# Designing a minibinder against a Cystobacter DUF2381 family protein

Target sequence: MHPAPLYLLLTLVLRQATPEPMPAPRPSCVDRQRIDLSARAAAGVQEICIAPGSLTGFVFDQPASVDLEEEVRFGRVLRGRDSISFVSPPDLAPGERLRLSVRFEREPPEQGVTFMLVAHPGQVTHQVDVFHDGRSRASLWQEIEEERAKNQRLGEENQSLHGQLNAPGGLLRVFLNGELGRQGIVSRVLSVNVSWNVENSLTILDGTVFRSFNSVAVQVSVKNSGTAPWKVEKAMLVANQGQRLEGIRFGPPQAIYPGVTRAIFVEARAAPGTPLEALTLTLNEEGPRSITMENIPLP

Starting binder: MRRRPGTNEWVVTDEDLDEVDEILEEVKGMSPDERRNYYRKRLGDEDPSDGEIKWVIYDVLVQFHRALQAQQ

Co-folded model of the target and the binder:
Amino acid sequence: MHPAPLYLLLTLVLRQATPEPMPAPRPSCVDRQRIDLSARAAAGVQEICIAPGSLTGFVFDQPASVDLEEEVRFGRVLRGRDSISFVSPPDLAPGERLRLSVRFEREPPEQGVTFMLVAHPGQVTHQVDVFHDGRSRASLWQEIEEERAKNQRLGEENQSLHGQLNAPGGLLRVFLNGELGRQGIVSRVLSVNVSWNVENSLTILDGTVFRSFNSVAVQVSVKNSGTAPWKVEKAMLVANQGQRLEGIRFGPPQAIYPGVTRAIFVEARAAPGTPLEALTLTLNEEGPRSITMENIPLP
Amino acid sequence: MRRRPGTNEWVVTDEDLDEVDEILEEVKGMSPDERRNYYRKRLGDEDPSDGEIKWVIYDVLVQFHRALQAQQ
Repeated sequence: MHPAPLYLLLTLVLRQATPEPMPAPRPSCVDRQRIDLSARAAAGVQEICIAPGSLTGFVFDQPASVDLEEEVRFGRVLRGRDSISFVSPPDLAPGERLRLSVRFEREPPEQGVTFMLVAHPGQVTHQVDVFHDGRSRASLWQEIEEERAKNQRLGEENQSLHGQLNAPGGLLRVFLNGELGRQGIVSRVLSVNVSWNVENSLTILDGTVFRSFNSVAVQVSVKNSGTAPWKVEKAMLVANQGQRLEGIRFGPPQAIYPGVTRAIFVEARAAPGTPLEALTLTLNEEGPRSITMENIPLP
Repeated sequence: MRRRPGTNEWVVTDEDLDEVDEILEEVKGMSPDERRNYYRKRLGDEDPSDGEIKWVIYDVLVQFHRALQAQQ
């Protein structure tokens, strides 16, 4: 019978905790959004993601007048004949909704369209391209198919080129110490330890420690069960006698969003010949949440 | 990759790092389950329990390499 902690460690470490590349249901915030008014028969109010202090621009395919609800709250508003750009209010509450009403110059007022600007504190649409004239629908579909094929080809070509640039000897060898020596890198998969969990909605699910000739590295998988993103801003490794290890590097730099599990890596220099038995790892954000793992056994 | 006798320590060799370099390209875009199946096929299995730990360590090394690249 597998001990539950060991089985959980092996299972969790094999699982990538990054967000899956599945299509988001809808609506999701995208950086550039294309809206074709003639193609949408079920004309519900279109929602556009905005964020406090961020720039959003609308571009129309013909001259349009725009009425922006509570415009005085917006930092900068620039109007063109067929466009409007604005910096959203810095005081937006999450989920707050503001209307953006559009009238096209050559249309009756009842043919106008209303967009709902919805505040998302971490996600913003920077450009909305609005197409009123749906002419040549067949031509647009052909263009879409051609663009998708081009994107796929460029994606495949990009992957091939990156493969050619990743020569043998890789960044891992350079980063760890550039020299393997005769013994290589000794690794140990860590047992889950309750003392490593913190009460601030961050959970350590598993970890691995590495020792090379003159460096050490620690991997931990962190799950964010909270409601706010968590990003490591500072990492520290301290030996069992209180010495801080030098040359700290850590990654990846991205925040761990709610519901996400991600591996965090911390490397430090460790002088050869100095006996190091255990490490304490500390990971801090700019905010109040942190993780401390004590008694990490070195191989 | 070899386990140190009588321990839970595993030695990652230069040959393992060469293998990881090749694997980086082939597992790009794969889900965690897809990568696990890939490692099982590619790396073989002399001992099922030891094989699973080897696959875990390889995947950690793949993710480590990617984290290093993201710092550039």

All structures and binding effects described here are computed predictions, not measurements.

## Trial 1: Trp10Phe + Asp21Glu

Q: Can you tell me if Trp10Phe + Asp21Glu compromises binding relative to the reference, the best design so far (here, the starting binder)?

A: It doesn't; predicted binding strengthens, and both edits carry forward. On the binder's strand, Phe10 keeps tryptophan's backbone hydrogen bonds to target Ser187. In the first helix, the longer Glu21 retains the salt bridge to target Arg173 and also reaches Gly169. Binder Ile57 gains contact with target Ser187. Either edit could be responsible.

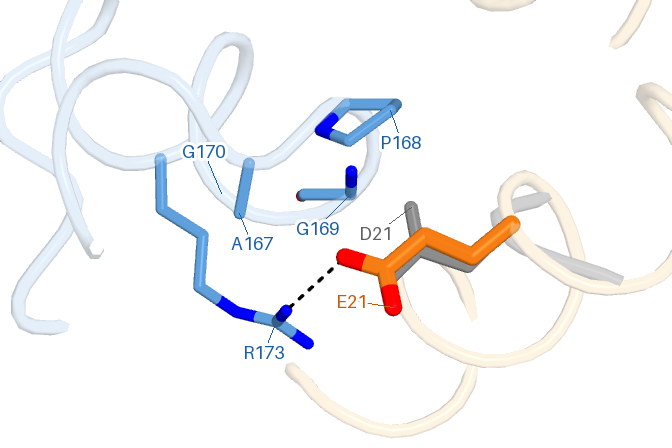
Asp21Glu near target Gly169 and Arg173, with the old side chain gray, the new one orange and target residues blue. These views use one predicted model apiece and draw its polar contacts as dashes; the text counts only contacts that most of the models share.

## Trial 2: Phe64Tyr

Q: If we introduce Phe64Tyr, should we expect the binder to improve?

A: Yes, improvement is expected, and Tyr64 joins the reference. In the binder's third helix, Phe64 lies among target Leu172, Phe175, Leu176, Ala217 and Phe265. Tyrosine keeps these contacts except Phe175 and hydrogen-bonds to target Glu267. The ring probably satisfies the hydrophobic patch while the hydroxyl serves its polar edge.

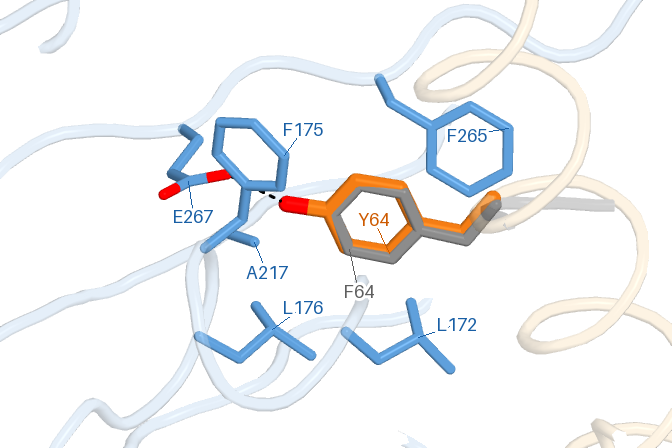
Phe64Tyr with target Leu172, Phe175, Leu176, Ala217, Phe265 and Glu267.

## Trial 3: Asp14Glu

Q: Would the Asp14Glu variant hurt the binder's grip on the target?

A: No, predicted binding holds about steady, and the reference stays. In the first helix, either acid forms a salt bridge with target Arg173 and touches Leu180. Losing the backbone hydrogen bond to Arg173, and binder Leu68's contact with target Phe175, appears to cost little.

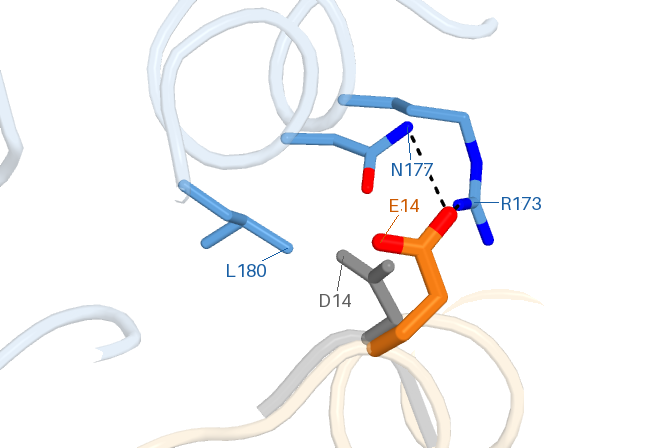
Asp14Glu near target Arg173, Asn177 and Leu180, with the old binder laid onto the new pose.

## Trial 4: Ile57Ala

Q: Should I expect Ile57Ala to boost binding?

A: No, expect a large decline, so Ile57 stays. This third-helix residue rests against target Ser187 and Val189. With alanine, the binder cannot be placed reliably, suggesting that a lone methyl group leaves important space unfilled.

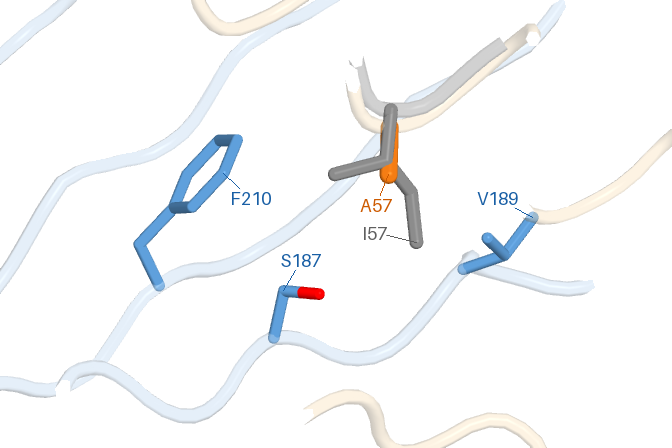
Ile57Ala with target Ser187, Val189 and Phe210.

## Trial 5: Val11Phe + Gln72Ile

Q: Does Val11Phe + Gln72Ile compromise binding?

A: Yes, predicted binding weakens, and neither edit is kept. On the binder's strand, Val11 only grazes target Gly184, Ile185 and Val186, whereas phenylalanine settles against Val186. At the binder's tip, residue 72 merely brushes target Leu171 in either form. Binder Asn8 loses contact with target Arg188, but these small changes do not clearly explain the decline.

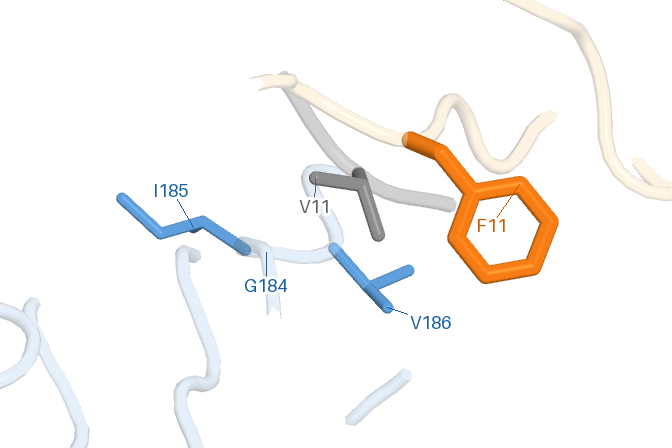
Val11Phe beside target Gly184, Ile185 and Val186.

## Trial 6: Arg4Trp + Gln71Ile

Q: If we make Arg4Trp + Gln71Ile, should we expect a better binder?

A: No, predicted binding falls sharply, and the reference is unchanged. The binder's loop residue Arg4 leans on target Val186, while Gln71, ending the third helix, hydrogen-bonds to target Arg249 and the Phe250 backbone. Isoleucine's side chain cannot make those bonds, and tryptophan replaces a flexible charge with a rigid ring. The variant has no trustworthy placement, and the blame cannot be divided.

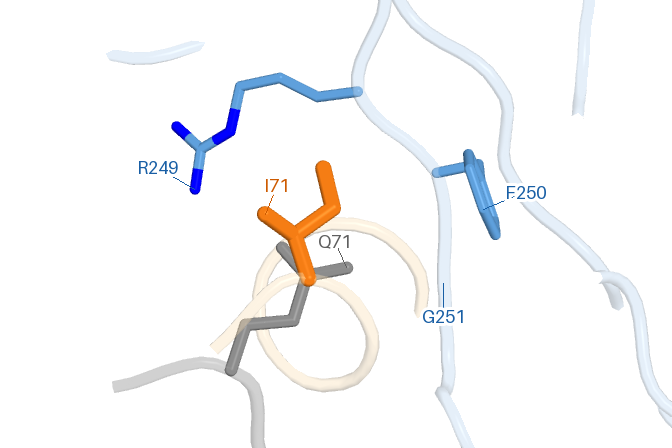
Gln71Ile near target Arg249, Phe250 and Gly251, with the variant laid onto the earlier design's pose.

## Trial 7: Leu17Asp

Q: Would Leu17Asp loosen the binder's hold?

A: Yes, the modelled hold is far weaker, so Leu17 remains. From the first helix, leucine nestles against target Leu172, Arg173 and Leu180; aspartate touches only Gly170 and Leu172. Binder Asp18 also loses its salt bridge to Arg173, while binder Tyr64 and Leu68 part from target Ala217 and Leu172, respectively. Despite the nearby arginine, this spot appears too hydrophobic for a carboxylate.

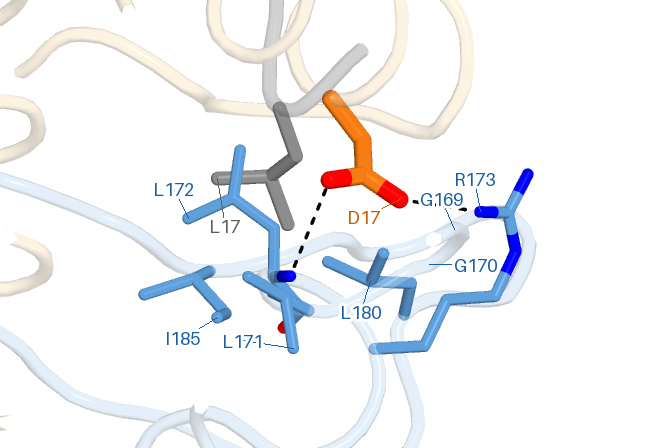
Leu17Asp with target residues including Gly170, Leu172, Arg173 and Leu180.

## Trial 8: Glu9Lys + Val60Ala

Q: Should I expect Glu9Lys + Val60Ala to strengthen binding?

A: No, a steep decline is predicted, and both edits are dropped. The binder's loop residue Glu9 forms a salt bridge with target Arg188, where lysine instead brings positive charges together. In the third helix, Val60 fits against target Thr208, Phe210, Gln219 and Phe265. Alanine gains a backbone hydrogen bond to Gln219 but loses Phe265, as does binder Gln63, although binder Leu68 picks it up. Repulsion and thinner packing could both contribute.

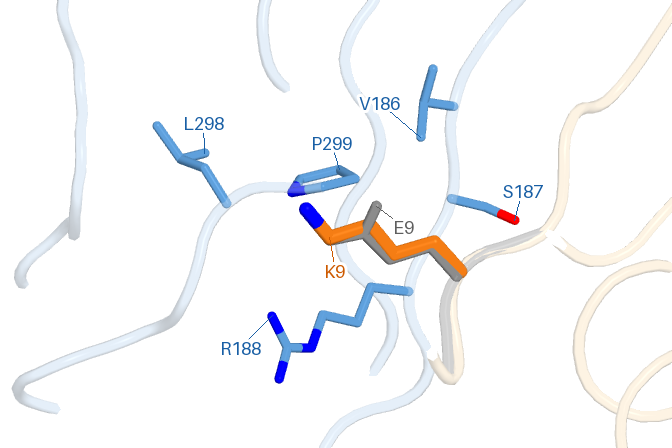
Glu9Lys near target Val186, Arg188 and Pro299, with the old binder laid onto the new pose.

## Trial 9: Gln71Ser

Q: Can you tell me whether Gln71Ser compromises binding?

A: Predicted binding is essentially intact, and the reference keeps Gln71. The shorter serine gives up the hydrogen bonds to target Arg249 and Phe250, only skimming the stretch from Phe250 to Pro253. Binder Asn8 also lets go of target Arg188. These interactions look dispensable, so lost hydrogen bonds at position 71 alone are unlikely to explain trial 6.

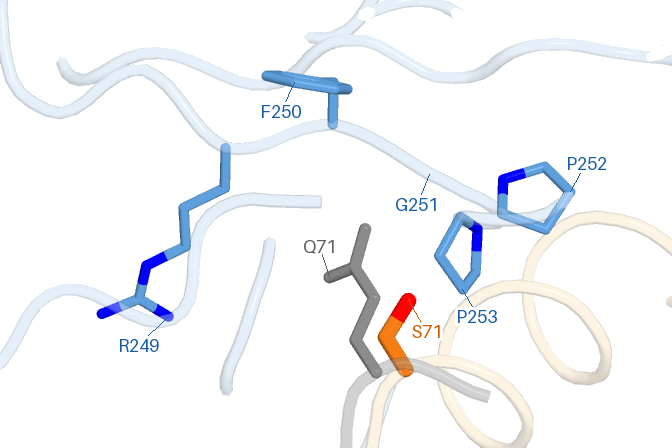
Gln71Ser beside target Arg249 through Pro253.

## Trial 10: Pro32Arg

Q: If we introduce Pro32Arg, should we expect improvement?

A: Yes, predicted binding improves, and Arg32 enters the reference. Neither residue makes lasting contact with the target from this position in the second helix. Elsewhere, binder Val11 gains target Gly184, while binder Asn8 and Asp14 lose target Arg188 and Leu180, respectively. The contacts do not explain the gain; an effect on the binder's own fold is possible.

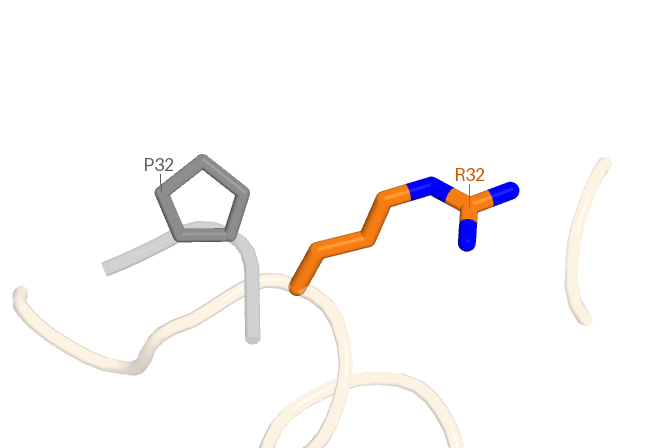
Pro32Arg, with no target residue close enough to be drawn.

## Trial 11: Leu61Ile + Tyr64Phe

Q: Would the Leu61Ile + Tyr64Phe variant hurt the binder's grip?

A: Yes, the predicted grip weakens greatly, and the reference stands. In the third helix, Leu61 meets target Phe210, but isoleucine, branched nearer the backbone, finds no stable contact. Phe64 loses target Ala217 and the hydrogen bond to Glu267. The binder shifts, bringing its Leu17 against target Phe175 and Leu180 but breaking its Asp18 salt bridge to Arg173. Trial 2 suggests that removing the hydroxyl contributes; Leu61Ile's share is unknown.

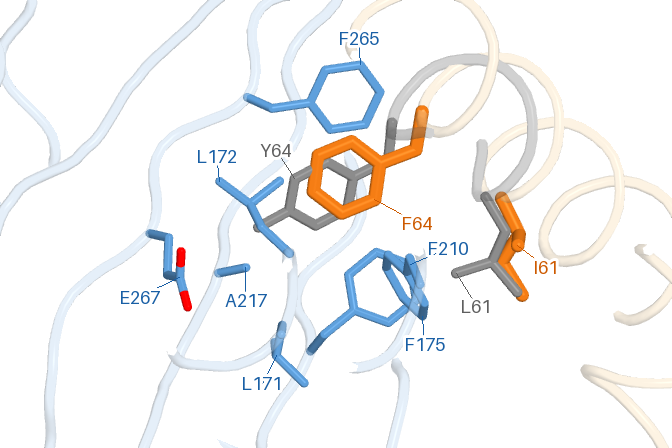
Leu61Ile + Tyr64Phe with target residues including Leu172, Phe210, Phe265 and Glu267.

## Trial 12: Phe10His + Ala70Ser

Q: Should I expect a boost from Phe10His + Ala70Ser?

A: No, expect a decline; neither edit carries forward. His10 preserves the strand's backbone hydrogen bonds to target Ser187. In the third helix, residue 70 stays at the fringe near target Pro253, with serine also brushing Pro252 and Gln254. Both edits add polarity, but the contacts offer no clear reason for the loss.

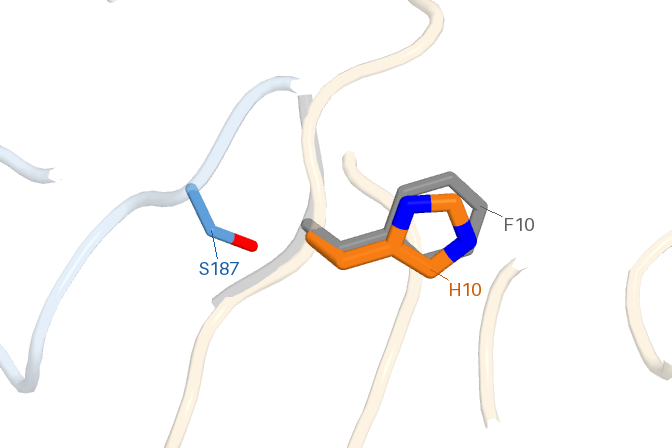
Phe10His beside target Ser187.

## Trial 13: Ile57Phe

Q: Does Ile57Phe compromise binding?

A: Yes, predicted binding suffers badly, and Ile57 is retained. Isoleucine fits against target Ser187 and Val189, whereas the phenylalanine variant yields no dependable bound arrangement. The ring may be too bulky. Together with the alanine result, this suggests that size and shape matter here as well as hydrophobicity.

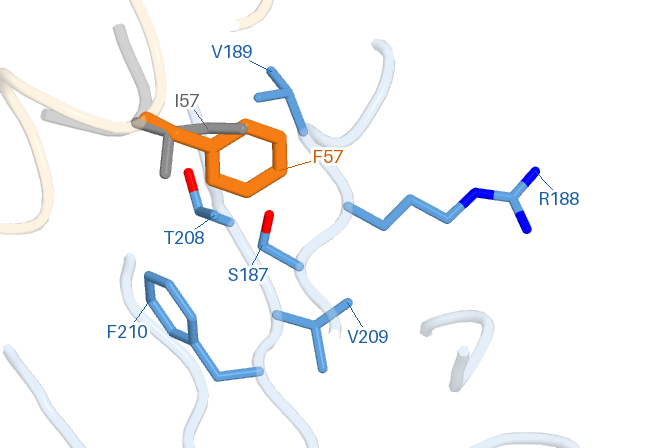
Ile57Phe near target Ser187, Val189 and Phe210, with the variant laid onto the earlier design's pose.

## Trial 14: Asp14Ser + Ile57Met

Q: If we introduce Asp14Ser + Ile57Met, should the binder improve?

A: No, a large decline is expected, and the reference stays. Binder Asp14 only grazes target Arg173 in the current reference, and serine hydrogen-bonds to it. Met57 keeps target Ser187 and reaches Thr208 and Phe210 but leaves Val189. Binder Val56 also loses Val189, and binder Val11 loses target Gly184. A poor fit at position 57 would agree with the earlier trials, though Asp14Ser may contribute.

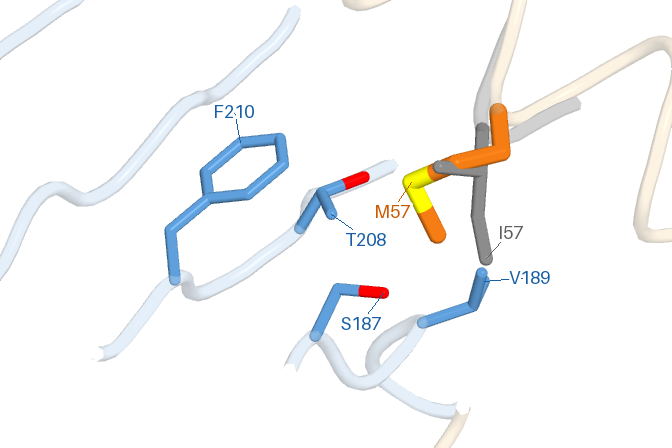
Ile57Met with target Ser187, Val189, Thr208 and Phe210.

## Trial 15: Asp18Leu + Ala67Glu

Q: Would Asp18Leu + Ala67Glu weaken the binder's hold?

A: No, predicted binding stays about level, and the edits are not adopted. Leu18, in the first helix, gives up aspartate's salt bridge to target Arg173. Glu67, in the third helix, keeps alanine's contacts with target Pro252 and Phe265 and adds Gly251, while binder Val60 loses Phe265. The edits may each be harmless or may offset one another.

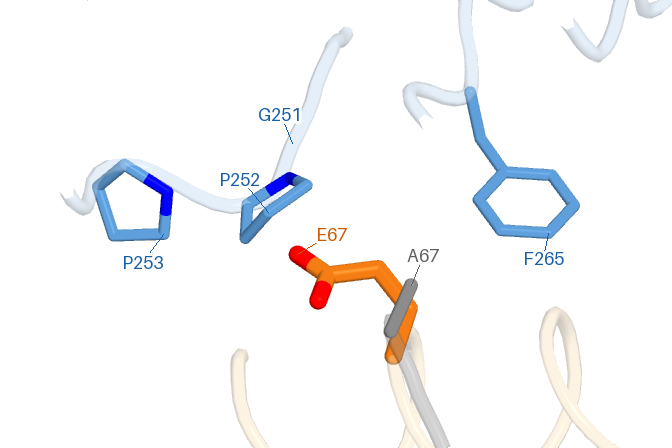
Ala67Glu with target Gly251, Pro252, Pro253 and Phe265.

## The final design

The best design is the trial 10 variant, carrying Trp10Phe + Asp21Glu + Pro32Arg + Phe64Tyr. It is predicted to bind far better than the starting binder, with a confidently modelled interface.

Final binder: MRRRPGTNEFVVTDEDLDEVEEILEEVKGMSRDERRNYYRKRLGDEDPSDGEIKWVIYDVLVQYHRALQAQQ

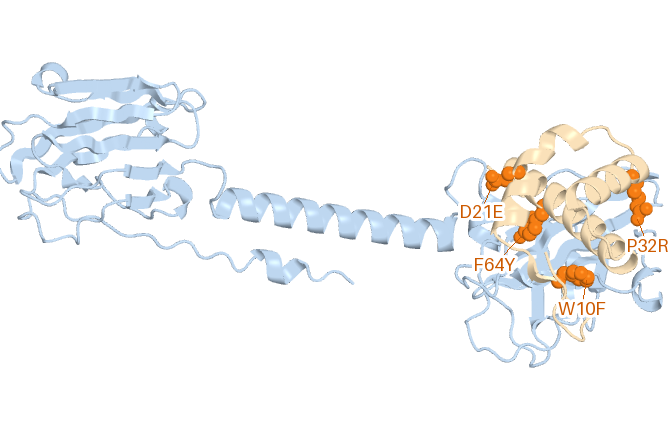
The final complex, with the target pale blue, the binder pale orange and side chains that differ from the start as orange spheres.

## What this target wants from a binder

The predictions favor closely fitted hydrophobic side chains at the center. The clearest cases are binder Ile57 against target Ser187 and Val189, binder Leu17 against target Leu172 and Arg173, and binder Tyr64, whose ring meets target Leu172 and Phe265 while its hydroxyl reaches Glu267. Binder Val60 and Leu61 cover target Phe210 and look worth keeping, although they were changed only alongside other edits.

Around this center, the favored design pairs its strand backbone at Phe10 and Val12 with target Ser187 and Ile185. It also offers acids to the target's arginines: Glu9 to Arg188, and Asp18 and Glu21 to Arg173. Arg32 is favored without touching the target, while Glu14 and Ser71 are each tolerated.

The predictions argue against shrinking or enlarging residue 57, putting an acid at 17 and removing the hydroxyl at 64. With less certainty, they also discourage a positive charge facing target Arg188 and added hydrophobic bulk at the binder's ends.